A protein surface that mixes oily side chains, charged groups and exposed backbone poses a chemical problem: a binder must cover the greasy patches while finding partners for the polar atoms it takes away from water. Here that surface belongs to a DUF192 domain-containing protein from an unclassified Bordetella, and the partner is a 69-residue minibinder. All structures are computer models, and every effect on binding is predicted by scoring their interfaces, not measured.

Target sequence: MAGPTHAQGITEPQAVLPKTQLSAGIHIIQAEVANSDETRQRGLMFRKRLDGNDGMLFVFERPDKQCFWMHNTPLPLSIAFIADDGTIVNIDDMAPETDDTHCSRKPVRYALEMAQGWFADHGISAGKKIDGLP

Starting binder: QELEFGRNLNAPFDFFRRIARKVVGSDDLEGLTEEEAIKIYKYLKKKGLRPSESTLKIIFREEILKKIQ

Predicted structure:
Amino acid sequence: MAGPTHAQGITEPQAVLPKTQLSAGIHIIQAEVANSDETRQRGLMFRKRLDGNDGMLFVFERPDKQCFWMHNTPLPLSIAFIADDGTIVNIDDMAPETDDTHCSRKPVRYALEMAQGWFADHGISAGKKIDGLP
Amino acid sequence: QELEFGRNLNAPFDFFRRIARKVVGSDDLEGLTEEEAIKIYKYLKKKGLRPSESTLKIIFREEILKKIQ
Repeated sequence: MAGPTHAQGITEPQAVLPKTQLSAGIHIIQAEVANSDETRQRGLMFRKRLDGNDGMLFVFERPDKQCFWMHNTPLPLSIAFIADDGTIVNIDDMAPETDDTHCSRKPVRYALEMAQGWFADHGISAGKKIDGLP
Repeated sequence: QELEFGRNLNAPFDFFRRIARKVVGSDDLEGLTEEEAIKIYKYLKKKGLRPSESTLKIIFREEILKKIQ
């Protein structure tokens, strides 16, 4: 039986992951893709910069309720939970270095993190579609 | 050893569900009785595993937390 995935001993950001281009209407997103247990667990922990339209796309093997927190995460972020069909289910703003739980309201296949406020600044809300998803 | 978890919390939930199945025969974390939660907590302590306070709050109801801490 495989043991739990946990972030014991992590004190540095992970290396920049391969990126993919996504879009929300006319808005282009350059997202690092976290599609393994390790990369999803590390996420943007300890990351100091996230510029412009850069983000991180978390890819899960199947739709499920997904929950995140901002432990060891100094950047202020917003997270969009995205269903299998590419529809945004809900968006949460997440304060840096907090242990509050942020969960999808329905099963989702993806989570997309951008700098806090990015979705609102671009007129993107729940119900909008994200294209380009892997 | 203190258990720390990464950005995505589903792995902790799966871990605790697996432990609950082993220790009390049920993976229904929300439905745990106080007695069952105490058994799980004692098992983790015996194994030298100490979930952080934040992790415990995610896994166990507040009323149960007060009794096992």

The starting binder has no reliably modelled position on the target. Each variant carries one or more replacements in the binder and is compared with the parent, the best design up to that point.

What does Arg7→Lys, in the binder's N-terminal loop, do to the design? The variant is inferior by the score and is set aside. Lysine keeps the positive charge with fewer hydrogen-bond donors, but neither design docks reliably, so no contact can explain the difference.

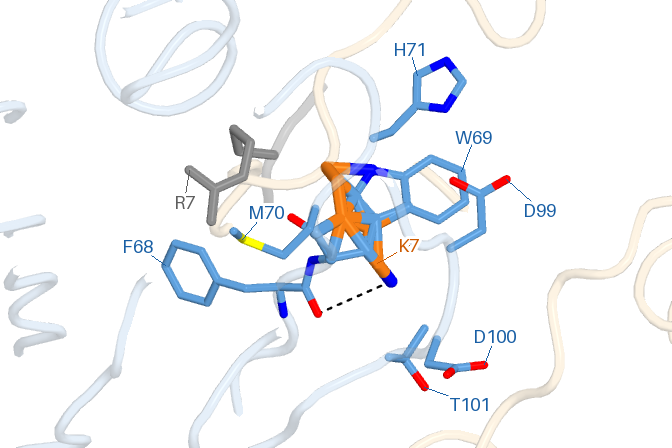
Arg7→Lys near target Phe68, Trp69, Met70 and His71, with the old side chain gray, the new one orange and target residues blue. In every panel, a dashed line is a polar contact in that particular model; some don't hold up in repeat predictions, and the text doesn't count them.

How do Gly6→Asn in that loop and Leu9→Met in helix 1 fare together? By the score, the pair is inferior to the parent. One replacement adds a polar side chain and the other swaps a branched hydrophobic group for a flexible one. With the placement still uncertain, neither can be singled out.

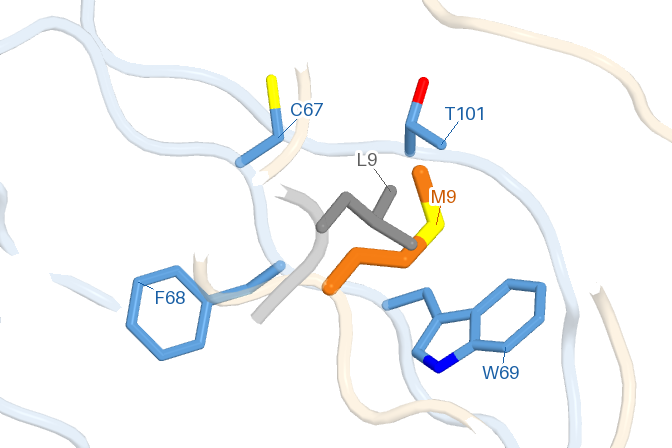
Leu9→Met with target Cys67, Phe68, Trp69 and Thr101.

What follows from Arg21→Lys in helix 1 with Thr55→Ala in helix 3? This variant is superior by the score and becomes the parent. The binder now takes a defined position, where Lys21 has no lasting contact and Ala55 just grazes target Trp69. Alanine favors helices and may leave room for the indole ring, but the credit belongs to the pair.

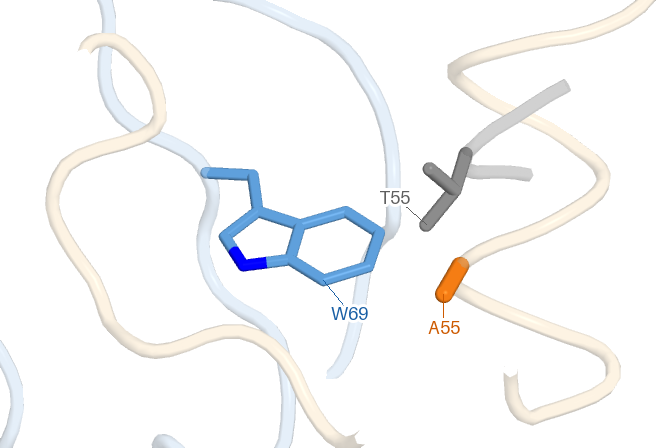
Thr55→Ala beside target Trp69.

Where do the loop replacements Glu2→Tyr and Glu4→Ala leave the design? They leave it far inferior by the score. In the parent, Glu2 has no consistent partner and Glu4 only brushes target His71, yet the variant no longer docks reliably. Two negative charges are gone, but such sparse contacts do not explain the result.

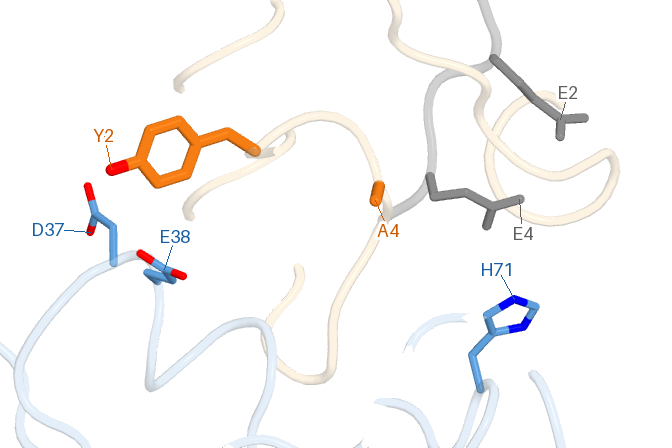
Glu2→Tyr and Glu4→Ala with target Asp37, Glu38 and His71.

What is the effect of Pro12→Met in helix 1? The variant is far superior by the score, and Met12 is carried forward. Pro12 makes no lasting contact, whereas methionine lies against target Trp69, which binder Phe5 no longer does. A long, pliable, sulfur-containing side chain suits an aromatic face and probably accounts for much of the gain. Restoring a backbone NH may also help the helix.

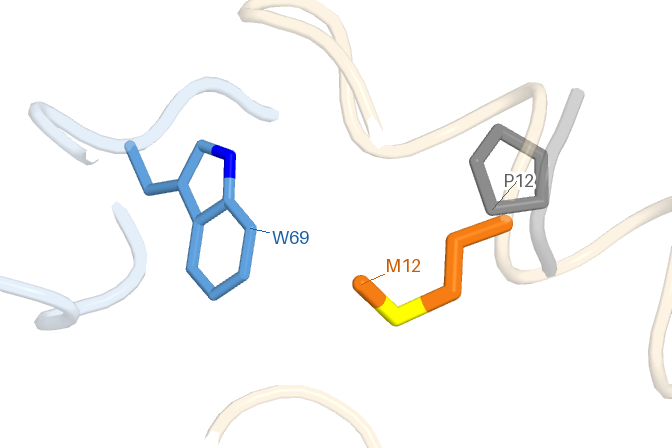
Pro12→Met beside target Trp69.

How does Phe15→Gln, further along helix 1, compare? By the score it is far inferior. Phe15 rests on target Pro4, while glutamine finds no regular partner. Binder Phe5 also leaves target Pro4, Met12 leaves target Trp69, and the backbone of Glu2 loses its hydrogen bond to target Gln8. New packing between binder Ser54 and target Asp99 does not compensate. The spread of losses suggests that the aromatic ring helps position its neighbors.

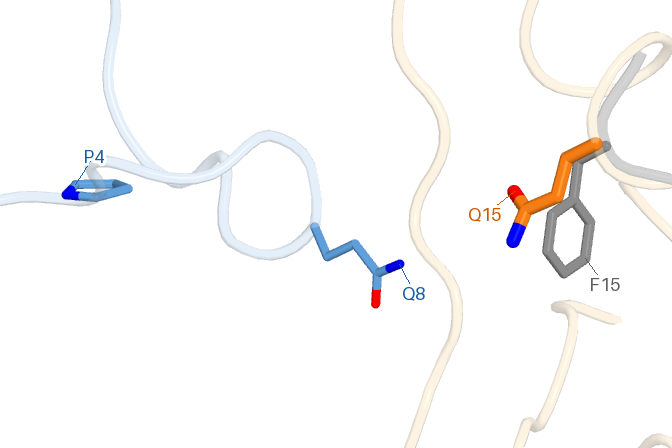
Phe15→Gln with target Pro4 and Gln8.

What happens with Gly6→Ala in the loop and Ile58→Tyr in helix 3? The result is far inferior by the score. In the parent, the Gly6 backbone hydrogen-bonds to target Gln41 and Trp69, and Ile58 sits against that same tryptophan. The variant has no dependable placement. Both replacements add bulk, and alanine also restricts backbone angles, so either could disturb the fit.

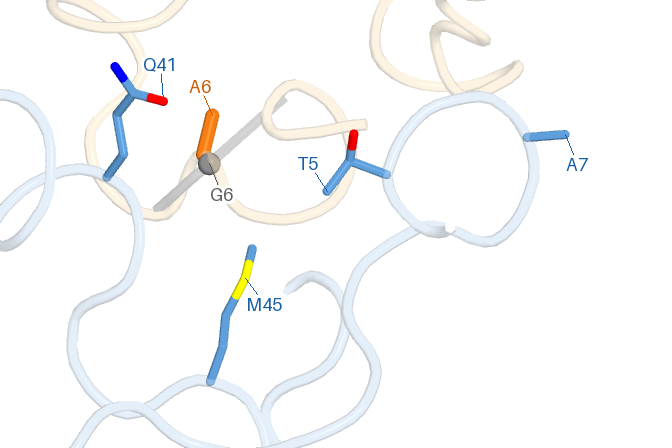
Gly6→Ala with target Thr5, Ala7, Gln41 and Met45.

What comes of Ile58→Val in helix 3? It proves superior by the score, and this variant is the new parent. Valine, one carbon smaller, still presses against target Trp69, while binder Phe5 gives up its contact with target Pro4. A compact side chain may fit more comfortably beside the ring, although no new contact explains the gain.

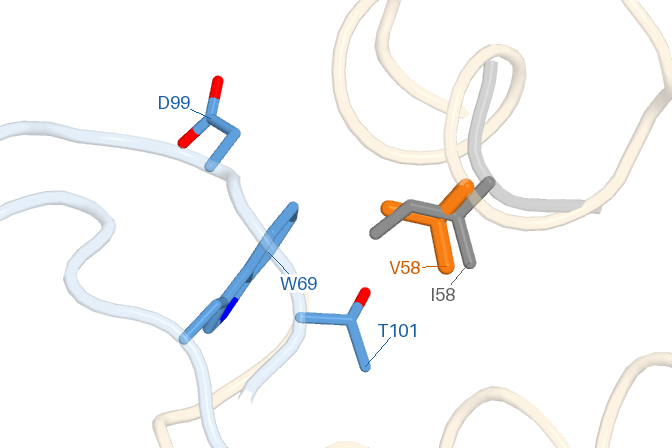
Ile58→Val with target Trp69, Asp99 and Thr101.

How does the design respond to Ala11→Pro in helix 1 with Arg50→Lys in a later loop? The variant is comparable by the score, so the parent stays. Residue 11 only skims target Gln41 in either form, and residue 50 keeps its charge without engaging the target. Proline is often tolerated in the first turn of a helix, which may apply here.

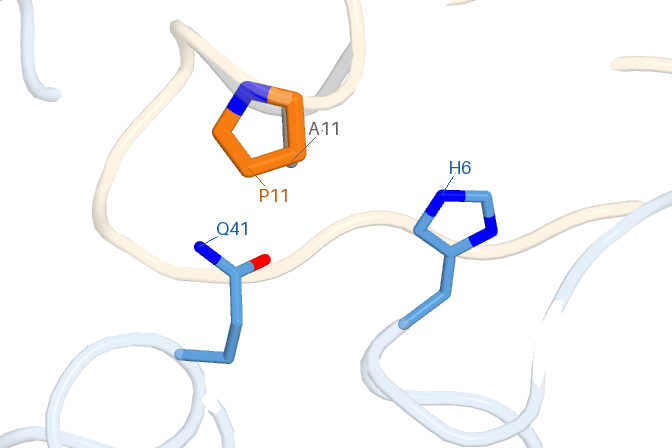
Ala11→Pro with target His6 and Gln41.

What about Glu4→Pro in the loop with Arg18→His in helix 1? Together they are far inferior by the score. The Glu4 backbone hydrogen-bonds to target Thr5 and Gln8, whereas proline merely leans on that glutamine, and binder Glu2 loses its bond there too. Residue 18 has no lasting contact in either form. An altered loop shape is a plausible cause, but the two replacements are not separated.

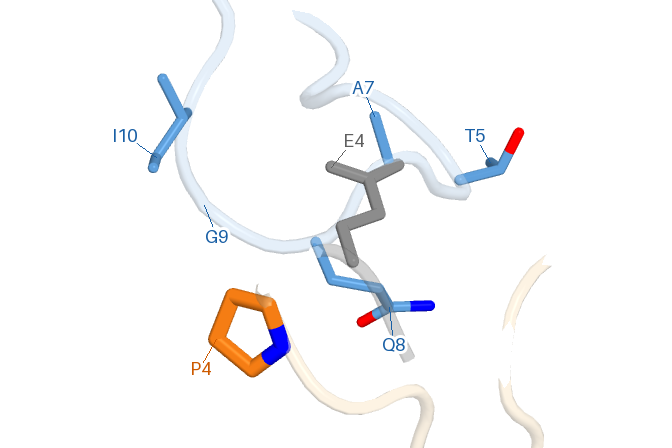
Glu4→Pro with target Thr5, Ala7, Gln8, Gly9 and Ile10.

What does Ser52→Thr, in the loop before helix 3, bring? It yields a far inferior variant by the score. Neither residue holds a contact with the target, but the binder shifts. Its Glu2 and Glu4 lose their backbone bonds to target Gln8, and its Ser54 leaves target Trp69. Instead, Glu4 meets target Gly9 and Ile10, and Phe5 returns to the tryptophan. The added methyl group may act indirectly, by changing how helix 3 begins.

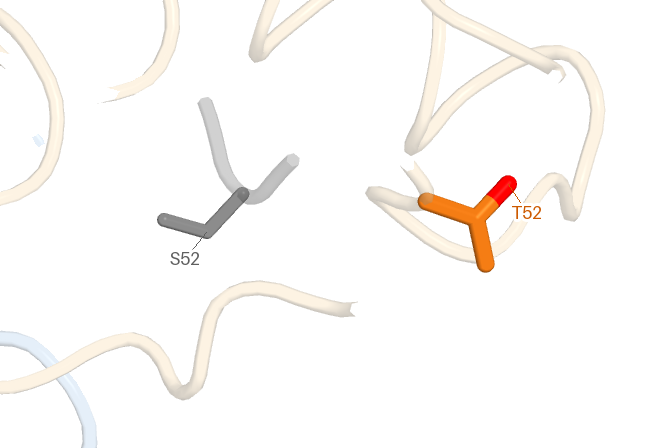
Ser52→Thr, with the old binder laid onto the new pose and no target residue near enough to draw.

How does Leu9→Ala in helix 1 fare? The score marks it as far inferior. Leucine nestles among target Cys67, Phe68, Trp69 and Thr101. Alanine keeps the backbone hydrogen bond and the packing with the cysteine but reaches none of the others, and binder Glu2 and Glu4 lose their bonds to target Gln8. This single replacement suggests that the hollow needs a side chain with leucine's size and shape.

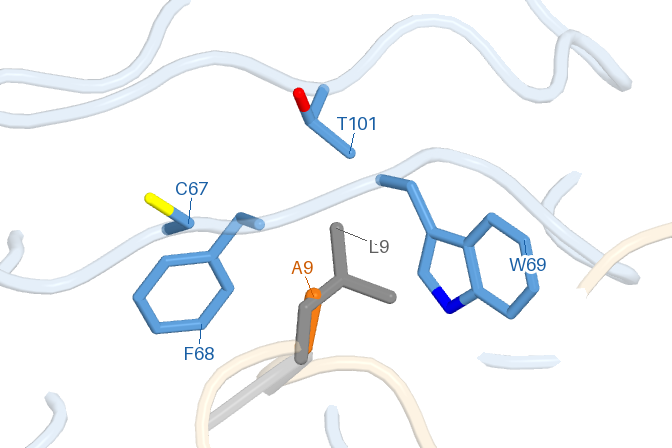
Leu9→Ala with target Cys67, Phe68, Trp69 and Thr101.

What results from Asn8→His in the loop with Leu9→Val beside it? This variant is far inferior by the score. Histidine keeps asparagine's contacts with target Gln41, Phe60, Gln66 and Phe68, but not its hydrogen bond to the backbone of target Cys67. Valine retains most of leucine's partners but falls short of target Thr101. Binder Asn10 also lets go of target Gln66, and binder Phe13 of target Cys67. The whole segment seems to sit less snugly, though either replacement could be responsible.

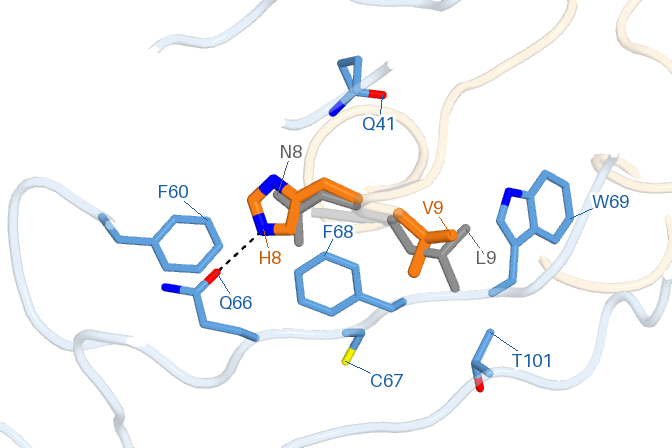
Asn8→His and Leu9→Val with target Gln41, Phe60, Gln66, Cys67, Phe68, Trp69 and Thr101.

How do the loop replacements Glu4→Lys and Arg7→Ile compare with the parent? By the score, they are far inferior. Arg7 forms a salt bridge with target Glu113, hydrogen-bonds through its side chain to the backbone of target Trp69, and lies against target Met45 and Thr73. Isoleucine keeps the backbone-to-backbone bonds with target Gln41 and Trp69 and spreads over nearby hydrophobic residues, including target Phe58, Phe68 and Met70, but it cannot make arginine's polar links. Lys4 loses the bonds to target Thr5 and Gln8, even though it keeps a backbone NH. Extra oily contact apparently cannot offset these combined losses.

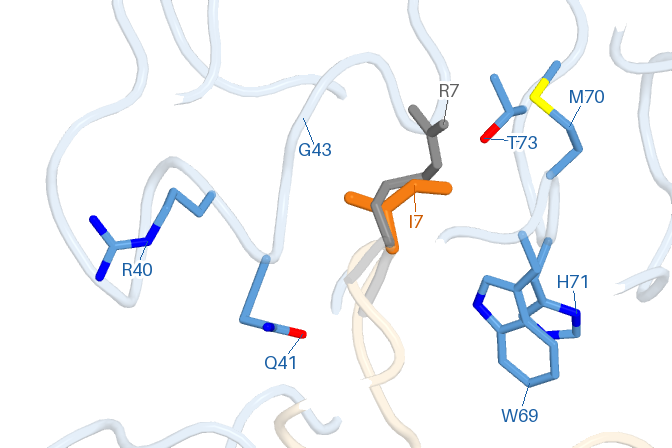
Arg7→Ile with target Arg40, Gln41, Gly43, Trp69, Met70, His71 and Thr73.

What is the consequence of Asp14→Asn in helix 1? The variant is on a par with the parent by the score and is not adopted. Neither side chain engages the target consistently, so the negative charge here appears to matter little.

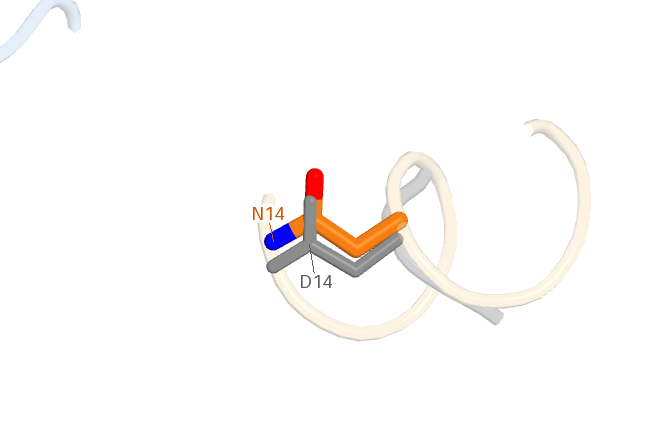
Asp14→Asn, with no target residue near enough to draw.

Where does Glu2→Ser in the loop with Met12→Val in helix 1 stand? It stands far inferior by the score. Serine preserves the backbone bond to target Gln8, and binder Arg7 gains a backbone bond to target Gln41, but Val12 no longer reaches target Trp69. Since proline also misses that ring, the shortened side chain at 12 is the likelier cause, although serine is not tested alone.

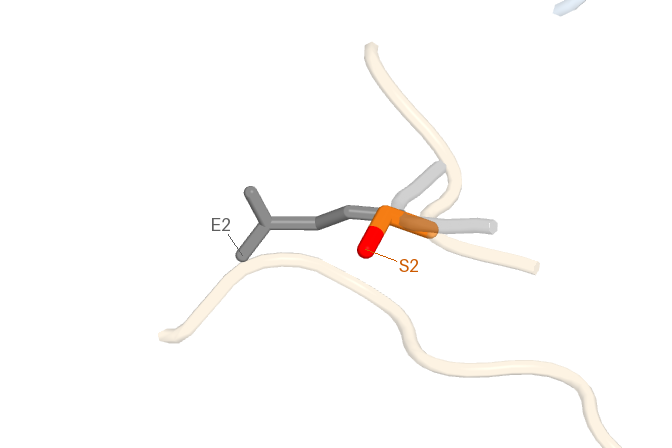
Glu2→Ser, with no target residue near enough to draw.

What does Ala11→Pro in helix 1 do by itself? The score is essentially unchanged, and the parent is retained. Proline skims target Gln41 as alanine does, and the backbone of binder Glu4 loses its bond to target Gln8 at no evident cost. That bond therefore seems dispensable on its own, and the earlier Arg50→Lys is probably close to neutral too.

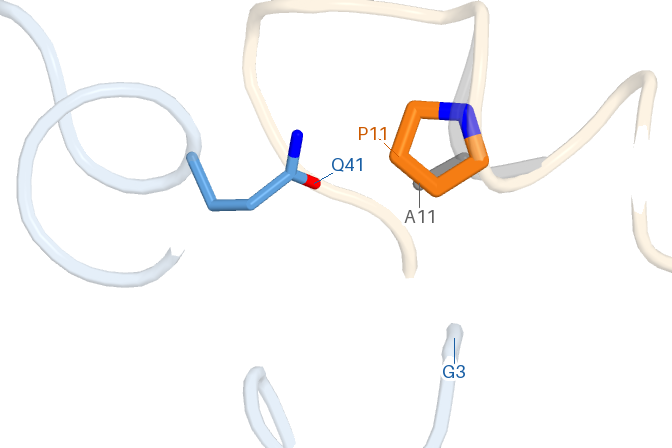
Ala11→Pro with target Gly3 and Gln41.

The best design overall carries Pro12→Met, Arg21→Lys, Thr55→Ala and Ile58→Val. It is far superior to the starting binder by the score, and its interface is predicted with confidence.

Final binder: QELEFGRNLNAMFDFFRRIAKKVVGSDDLEGLTEEEAIKIYKYLKKKGLRPSESALKVIFREEILKKIQ

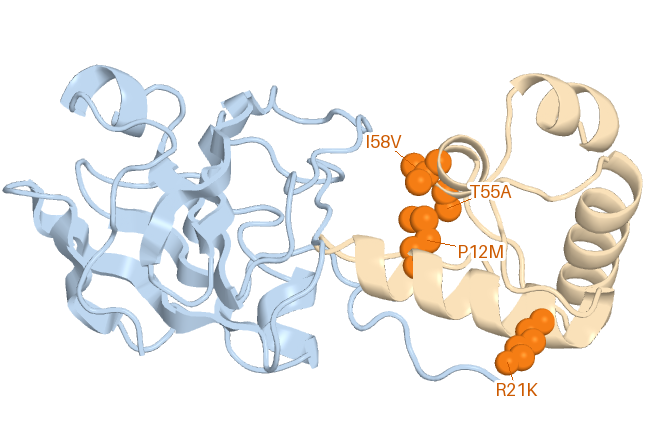
The final complex, with the target pale blue, the binder pale orange and the side chains that differ from the start shown as orange spheres.

For this target, the predictions favor a binder whose residues 6 to 10 run along the target's Lys65 to Trp69 stretch and also bond to its Gln41. Within that segment they favor glycine at 6, arginine at 7 to reach target Glu113, and asparagines at 8 and 10 to hydrogen-bond with target Gln66 and the neighboring backbone. Leucine at 9 fills the hollow by target Cys67, Phe68, Trp69 and Thr101, with binder Phe13 also covering the cysteine. Support is firmest for Leu9, because Gly6, Arg7 and Asn8 are changed only in pairs or without a reliable placement, and Asn10 and Phe13 are never varied.

Target Trp69 is the center of the packing. The models prefer a long hydrophobic side chain such as methionine at binder position 12 and a compact one such as valine at 58, with binder Ser54 touching the ring and bonding to target Asp99. Binder Glu2 and Glu4 add backbone bonds to the target's N-terminal segment, and Phe15 and Ser52 are best kept although neither is a steady contact in the final model. Positions 11, 14 and probably 50 tolerate the replacements tried. The predictions argue against shortening residues 9 or 12, making 15 polar or branching 52, and, less certainly, against adding bulk at 6 or 58, removing the charge at 7 or replacing Glu4.